# Fitting a minibinder to a fungal AdoMet activation domain-containing protein

A tryptophan sits in a loop of our target, offering its broad ring beside a helical surface rich in lysine and arginine. The target is an AdoMet activation domain-containing protein from fungi, possibly just one domain of it, and the binder is a 94-residue minibinder.

Target sequence: MVKSDQDVIKDFNKTVNMTADELEKWLKLEASQNSGWSKDDGSGESVGHESGRKIIAILQKNPKKDPSKYDQDDIAHMRKVAAYNKRHLAQEEKAKQDTESNSYKSLKNWGHDAQKS

Starting binder: SEQEEIDERRKNALNPYFFKIDPILFAAEREKNLRRRIRKYRIILRILENEIFPLYRRLNPRLQRKYSEIIDLEEELAEEVREKLAADEEELAQ

Co-folded model of the target and the binder:
């Protein structure tokens, strides 16, 4: 069954535990860029890094997390983020806690800092 | 505990399939060549329907309950990919 927008917003806010400021700082680091899939040859930006930028925009546009203020493009990305975080949080328990692992770094690009959990 | 180790091993048997899906899905979202995008969607569905869903169905009830939320997300993904595949297949036929 496809999750409602309401449930997607809830899942997003539950799994994204970084603030916009924290995520912005993280995305400036080289470690952030080295931890994900490349978008294409020309951009130099990873898929996860691009996702992180979209998350920042969503958080900044709606700092009070009012469910009625998310537009449909934001909800579409929030659905991807919630799905990504839930799948990866279920998978590699030890790697998520290792700050040097690709798992840890990738989750941070998607707004989840395992050290805060 | 021995039960935690058993649960971890069963979960890790599924990890290769999840890791296969993400890169293919991200590549499909960027793929502009219609035939290549259709192929990627078909691969994703094959992994979900032929590997992931059957593995989940064979898990004991405790593990099924533990992973029920992720299976719901994978079912959502499969539905979305079926819709995108059908749209691309219709476009290719024109």
């Amino acid at each position: 069954m496809v999750k409602s927008d309401q449930d997607v917003i809830k899942d997003f806010n539950k799994t994204v535990n970084m603030t916009a400021d924290e995520l912005e700082k993280w995305l400036k680091l080289e470690a952030s860029q080295n931890s994900g899939w490349s978008k294409d040859d020309g951009s130099g930006e990873s898929v996860g890094h691009e996702s992180g930028r979209k998350i920042i925009a969503i958080l900044q546009k709606n700092p009070k997390k009012d469910p009625s203020k998310y537009d449909q493009d934001d909800i579409a990305h929030m659905r991807k983020v919630a799905a990504y975080n839930k799948r990866h949080l279920a998978q590699e328990e030890k790697a998520k806690q290792d700050t040097e692992s690709n798992s840890y770094k990738s989750l941070k690009n998607w707004g989840h800092d395992a050290q805060k959990s | 505990s021995e039960q935690e180790e058993i649960d971890e091993r069963r979960k890790n048997a599924l990890n290769p399939y999840f890791f296969k899906i993400d890169p293919i899905l991200f590549a499909a979202e960027r793929e502009k060549n219609l035939r290549r995008r259709i192929r990627k969607y078909r691969i994703i569905l094959r992994i979900l329907e032929n590997e992931i869903f059957p593995l989940y169905r064979r898990l004991n009830p405790r593990l099924q309950r533990k992973y029920s939320e992720i299976i719901d997300l994978e079912e959502e993904l499969a539905e979305e990919v079926r819709e995108k595949l059908a749209a691309d297949e219709e476009e290719l036929a024109q």

Every structure and outcome here is computed by a model, not measured.

In the starting design, binder helix 1 reaches that tryptophan, Trp37, along with the target's Lys80, Tyr84, Arg87 and His88. Binder helix 3 meets the target's N-terminus, Lys86, Arg87 and Ala90. Each variant is built on the current lead, the best design so far, and compared with it.

## 1. Pro23Tyr/Glu80Ile

Is predicted binding preserved in the Pro23Tyr/Glu80Ile variant?

Result: Preserved and greatly improved.

On binder helix 1, Pro23 touches only target Trp37, while the larger tyrosine lies along the loop from Trp37 to Asp40. On helix 3, Glu80 only grazes target Arg79, whereas isoleucine finds a hydrophobic partner in target Val2. Binder Asn15 also gains a hydrogen bond to target Glu92, and binder Phe18 and Phe19 reach target Arg87 and Tyr84, respectively. Either edit could drive the gain, and both carry forward.

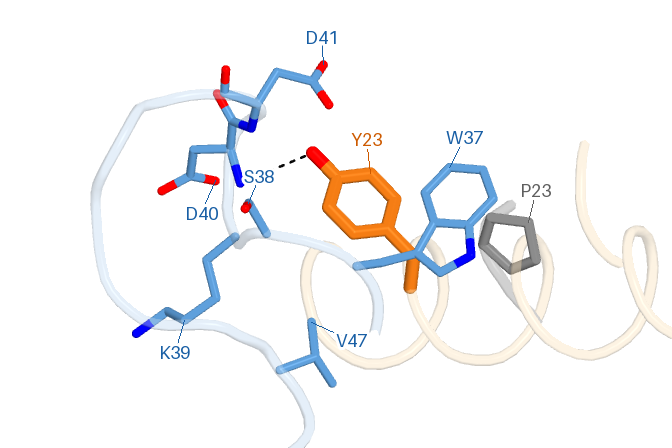
Pro23Tyr, with the old side chain in gray, the new one in orange, and target residues Trp37 to Asp41 and Val47 in blue. These views use one predicted model apiece and draw its polar contacts as dashes; the text goes by what most predictions agree on, which may be fewer bonds.

## 2. Tyr23Phe

Consider Tyr23Phe. Does it raise, lower or preserve modelled binding?

Result: It lowers it.

Phenylalanine keeps target Trp37 but loses Ser38, Lys39 and Asp40. Binder Phe19 and Phe26 also part from target Tyr84 and Glu50, respectively. Only a hydroxyl is removed, so that polar tip probably helps the ring settle against the loop. Tyrosine stays.

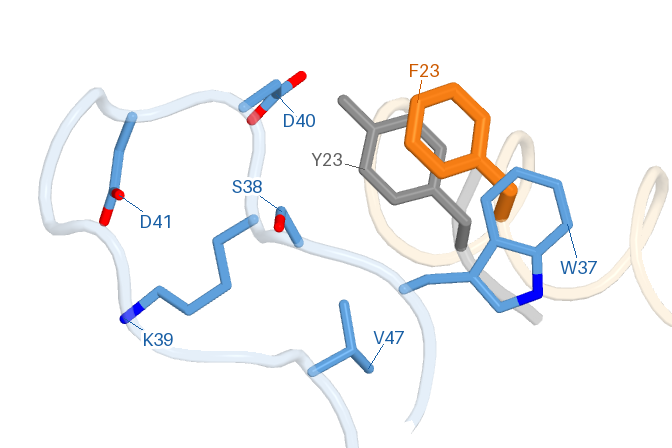
Tyr23Phe beside target Trp37 to Asp41 and Val47.

## 3. Glu76Arg

What does Glu76Arg do to predicted affinity?

Result: It reduces it sharply.

Glu76, on binder helix 3, rests against the target's first three residues, hydrogen-bonds to the backbone of its Lys3 and forms a salt bridge with its Arg79. With arginine, the model cannot place the binder reliably. A positive charge beside target Lys3 and Arg79 plausibly turns attraction into repulsion, and the edit is dropped.

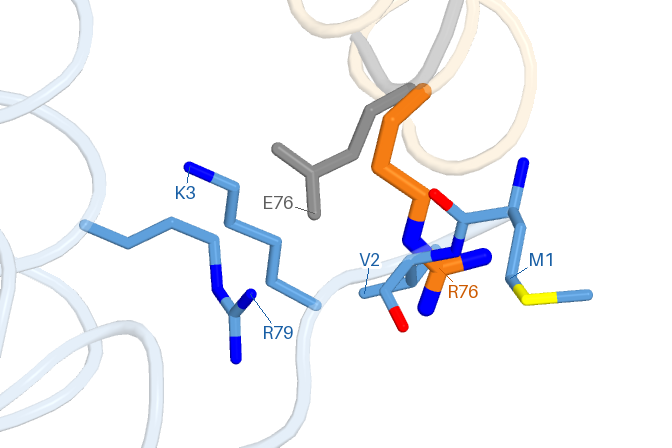
Glu76Arg laid onto the earlier design's pose, with target Met1, Val2, Lys3 and Arg79.

## 4. Lys11Gln

How does binding fare with Lys11Gln?

Result: It is predicted to be impaired.

Lys11, on binder helix 1, only brushes target Ala90 and Gln91, and glutamine makes no lasting contact. Binder Phe19 also loses target Tyr84. These small shifts do not clearly explain the decline, though the lost charge may matter. Lysine is kept.

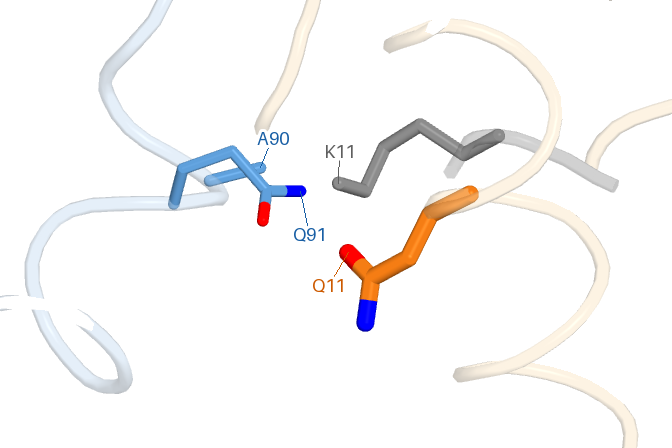
Lys11Gln near target Ala90 and Gln91.

## 5. Glu76Val

Is the Glu76Val variant a stronger binder than the current lead?

Result: No, it is predicted to be far weaker.

No dependable bound arrangement emerges. Valine is short, branched and nonpolar, so it presumably cannot replace the glutamate's polar links to target Lys3 and Arg79, even with hydrophobic Val2 nearby on the target. The lead stands.

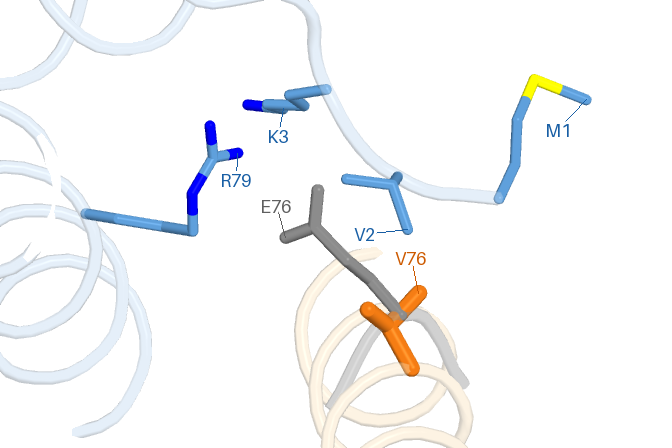
Glu76Val with target Met1, Val2, Lys3 and Arg79.

## 6. Phe18Ala/Glu69His

Is Phe18Ala/Glu69His likely to hurt the interaction?

Result: Yes, it is expected to hurt it badly.

In the current lead, Phe18 on helix 1 leans on target Arg87 and Gln91, while Glu69 on helix 3 forms a salt bridge with target Lys86. The variant gives up both a ring and a negative charge, and its placement becomes uncertain. Either loss could be responsible, and neither edit is kept.

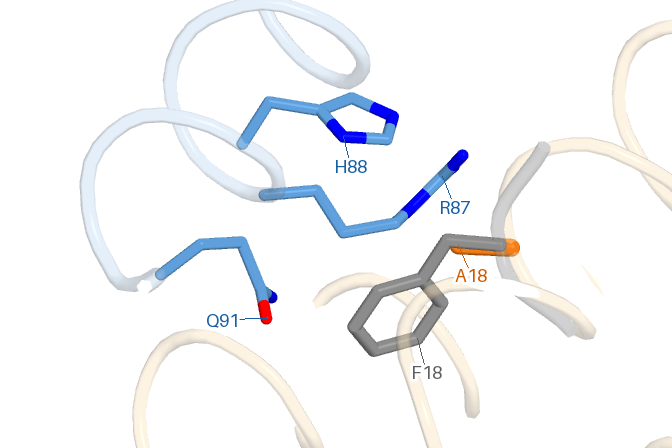
Phe18Ala with target Arg87, His88 and Gln91.

## 7. Lys11Arg

Is predicted binding preserved in the Lys11Arg variant?

Result: Yes, essentially preserved.

Arginine skims target Gln91, much as lysine skims Ala90 and Gln91. Set beside the glutamine result, this suggests that positive charge matters more here than exact shape. The current lead keeps its lysine.

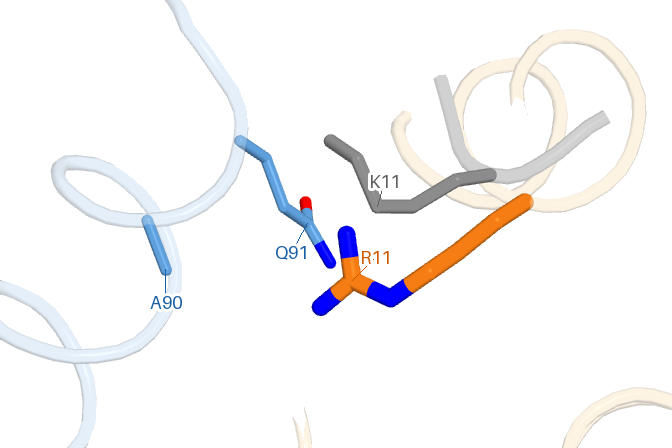
Lys11Arg near target Ala90 and Gln91.

## 8. Tyr23Glu/Ile70Leu

Consider Tyr23Glu/Ile70Leu. Does it raise, lower or preserve computed binding?

Result: It lowers it.

Glutamate touches only Trp37 of the target loop. On binder helix 3, leucine retains the isoleucine's contacts with target Arg87 and Ala90 but loses Lys86, and binder Phe19 leaves target Tyr84. Both edited sites appear to fit less closely, so the blame cannot be assigned. Both edits are dropped.

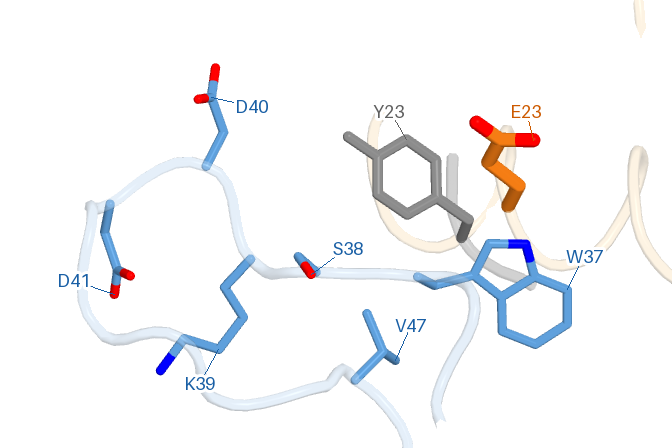
Tyr23Glu beside target Trp37 to Asp41 and Val47.

## 9. Glu29Phe

What does Glu29Phe do to affinity for the target?

Result: Predicted affinity falls steeply.

Glu29, on binder helix 1, forms a salt bridge with target Lys80. With phenylalanine, the model finds no convincing complex. The likely cost is the lost charge pair, perhaps compounded by a bulky ring in a polar spot. Glutamate remains.

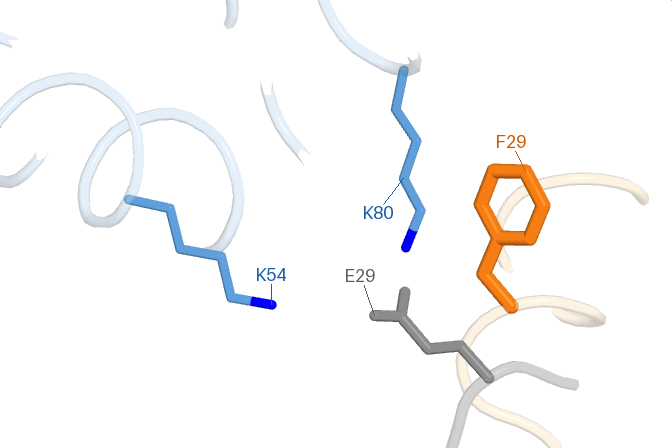
Glu29Phe with target Lys54 and Lys80.

## 10. Phe19Met

What is the binding outcome of Phe19Met?

Result: Modelled binding is impaired.

Phe19, on binder helix 1, nestles among the target's Trp37, Tyr84 and His88. Methionine holds none of them steadily, and binder Phe26 loses target Glu50. A flat, rigid ring seems to suit this aromatic cluster better than a flexible chain. The lead is unchanged.

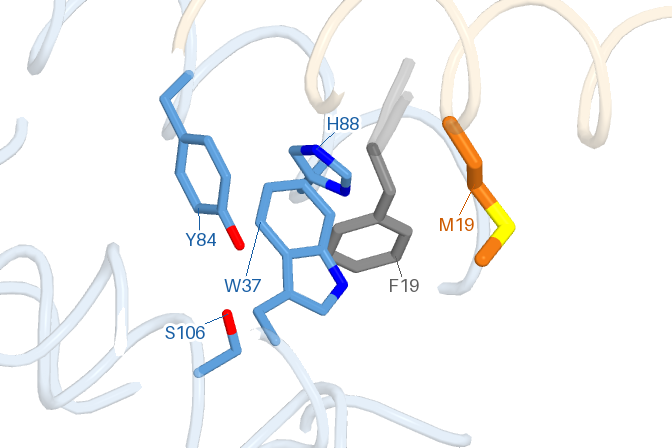
Phe19Met with target Trp37, Tyr84, His88 and Ser106.

## 11. Leu73Ile

Is the Leu73Ile variant a stronger binder than the current lead?

Result: No, it is computed to be weaker.

Leu73, on binder helix 3, sits against target Ala83 and Lys86, but isoleucine reaches only Lys86. Binder Ile70 also loses target Arg87, and binder Phe19 loses target Tyr84. Branching closer to the backbone probably spoils the fit despite the identical size, so leucine stays.

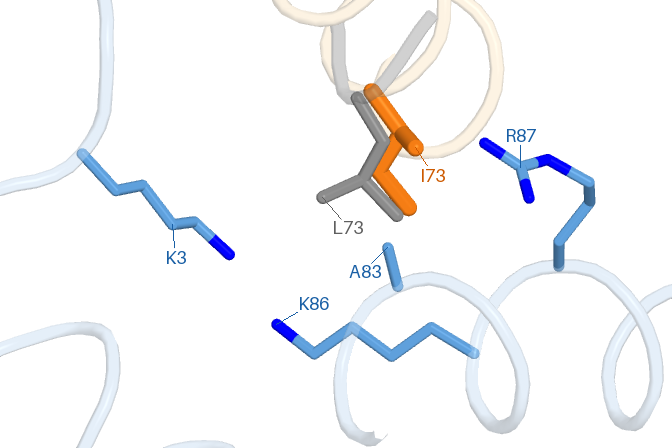
Leu73Ile with target Lys3, Ala83, Lys86 and Arg87.

## 12. Tyr23Arg

Is Tyr23Arg likely to hurt the interaction?

Result: Yes, the prediction is that it does.

Despite its length, arginine contacts only target Trp37 and gives up Ser38 through Asp40, as phenylalanine and glutamate do. The loop appears to prefer a ring and a hydroxyl together, and tyrosine is retained.

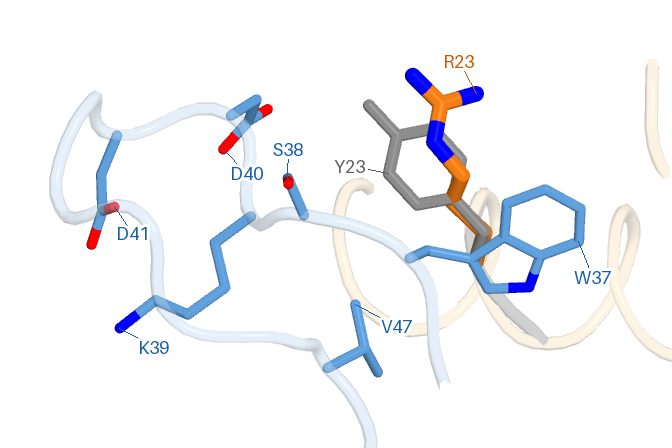
Tyr23Arg beside target Trp37 to Asp41 and Val47.

## 13. Glu74Asp

Is predicted binding preserved in the Glu74Asp variant?

Result: Preserved, and improved by a wide margin.

Glu74, on binder helix 3, lies against target Arg87 and forms a salt bridge with it. Aspartate, one carbon shorter, keeps just the bridge. Binder Lys66 now pairs with target Glu93, and binder Tyr67 hydrogen-bonds to the target's Gln91 and Ala90 backbone. The shorter acid may let the helix settle into these polar contacts, outweighing the separation of binder Phe19 and Ile70 from target Tyr84 and Ala90. This variant becomes the current lead.

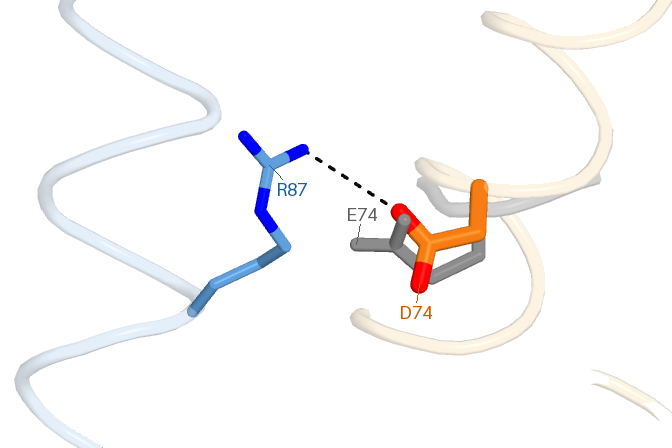
Glu74Asp with target Arg87.

## 14. Glu76Asp

Consider Glu76Asp. Does it raise, lower or preserve modelled binding?

Result: It lowers it.

Aspartate keeps target Val2 and the hydrogen bond to the Lys3 backbone, but loses the Arg79 salt bridge and the close fit against Lys3. Farther off, binder Lys11 and Asn15 lose contacts with target Gln91, and binder Lys66 loses target Glu93, although binder Phe19 regains target Tyr84. Shortening this acid may shift the whole binder, and the edit is dropped.

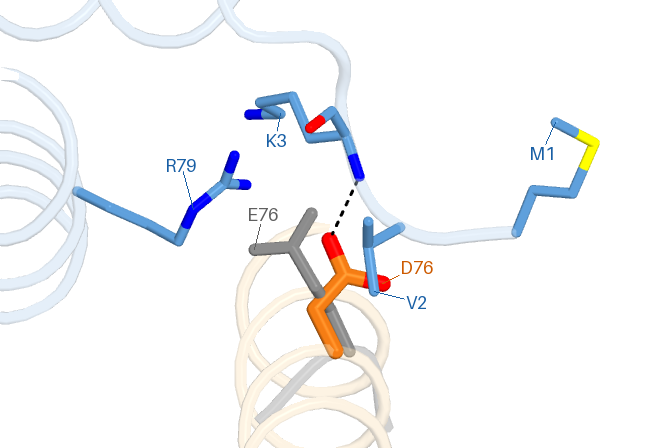
Glu76Asp with target Met1, Val2, Lys3 and Arg79.

## 15. Glu76Leu

What does Glu76Leu do to predicted affinity?

Result: It reduces it greatly.

Leucine is close to glutamate in size, but its side chain cannot bond to the target's Lys3 backbone or pair with its Arg79. The model no longer settles on a binding position. As with valine and arginine, the missing carboxylate is the likely cause. Glutamate stays.

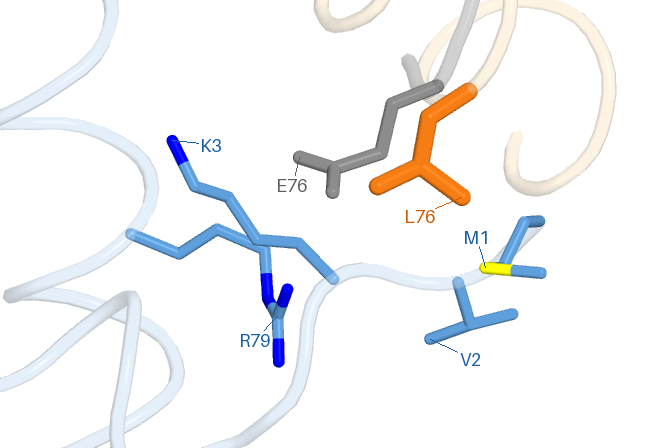
Glu76Leu with target Met1, Val2, Lys3 and Arg79.

## 16. Phe19Leu

How does binding fare with Phe19Leu?

Result: It is predicted to be severely impaired.

In the current lead, Phe19 rests on target His88, whereas leucine touches target Trp37. Binder Lys11 and Asn15 lose contacts around target Gln91 and Glu92, while binder Ile70 recovers target Ala90. The ring may help position this stretch of binder helix 1, and it is kept.

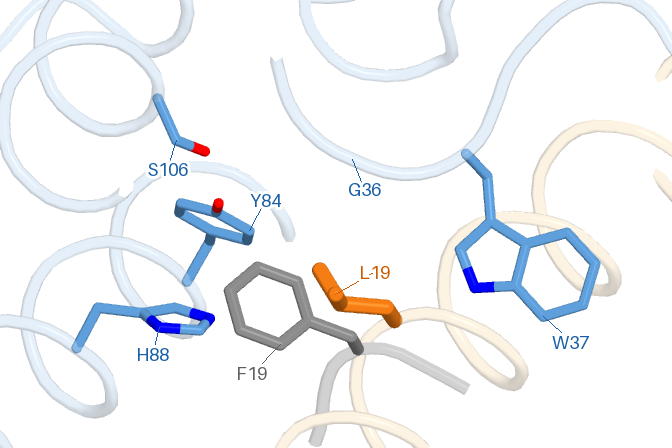
Phe19Leu with target Gly36, Trp37, Tyr84, His88 and Ser106.

## 17. Asp22Glu

Is the Asp22Glu variant a stronger binder than the current lead?

Result: Yes, it is predicted to be stronger.

Asp22, on binder helix 1, touches target Tyr84 and forms a salt bridge with target Arg87. Glutamate keeps both and also lies against target His88, hydrogen-bonding to it. Binder Phe19 regains target Tyr84. The extra carbon probably supplies the reach to engage all three target residues, and the edit joins the lead.

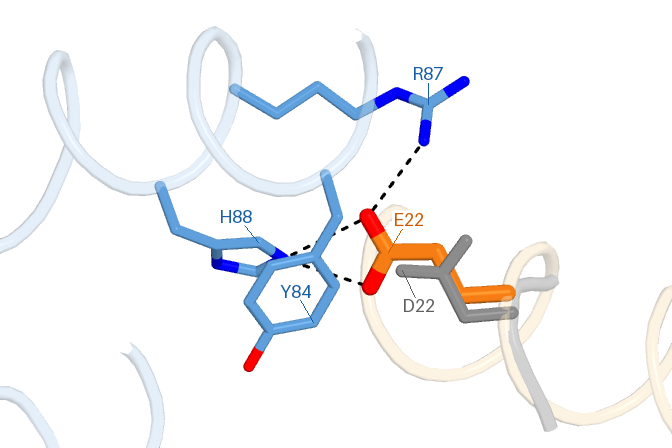
Asp22Glu with target Tyr84, Arg87 and His88.

## 18. Glu76Asp

With Glu22 now in the binder, is Glu76Asp likely to hurt the interaction?

Result: No, predicted binding stays about the same.

Aspartate again keeps target Val2 and the Lys3 backbone hydrogen bond while losing the Arg79 salt bridge. This time the distant contacts survive, perhaps because binder Glu22 steadies the interface. That bridge therefore seems dispensable in this setting, but with no gain the lead keeps glutamate.

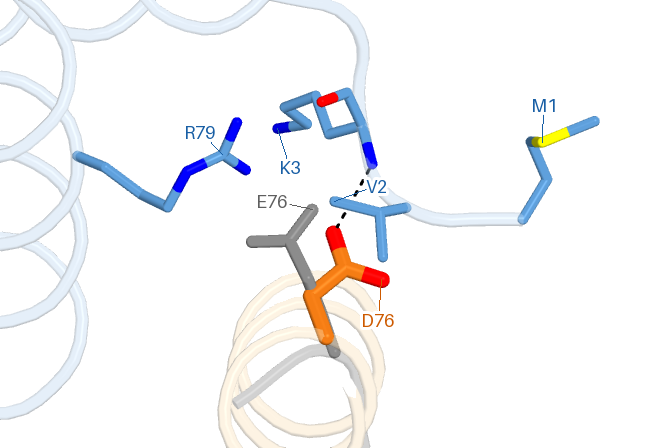
Glu76Asp beside target Met1, Val2, Lys3 and Arg79.

## What this target wants from a binder

The best design is variant 17, which carries Asp22Glu/Pro23Tyr/Glu74Asp/Glu80Ile and is predicted to bind far better than the start.

Final binder: SEQEEIDERRKNALNPYFFKIEYILFAAEREKNLRRRIRKYRIILRILENEIFPLYRRLNPRLQRKYSEIIDLDEELAEIVREKLAADEEELAQ

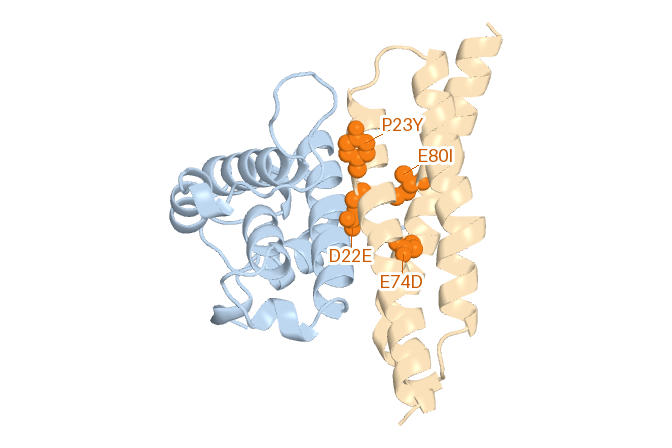
The whole final complex, with the target in pale blue, the binder in pale orange and the side chains that differ from the start as orange spheres.

The predictions favor acids facing the target's basic residues: binder Glu22 and Asp74 at target Arg87, binder Glu29 at target Lys80, and binder Glu76 at the target's Arg79 and Lys3 backbone. The best length depends on the site, with the longer acid favored at 22 and the shorter at 74. At 76 glutamate is the safer choice, since aspartate matches it in only one of two settings.

They also favor aromatic rings on binder helix 1. Phe19 fits among target Trp37, Tyr84 and His88, and binder Tyr23 ends up against target Trp37 and Val47. Binder Phe26 makes broad contact too, though it is never varied. Elsewhere on the binder, leucine is preferred to isoleucine at 73, and a positive side chain to glutamine at 11. Binder Phe18, Glu69, Ile70 and Ile80 all touch the target, but they change only in paired edits, so their separate contributions are unknown.

The changes to avoid, by these predictions, are a hydrophobic or positive side chain at binder position 76, a ring in place of the acid at 29, a nonaromatic side chain at 19, and loss of the tyrosine at 23, even just its hydroxyl.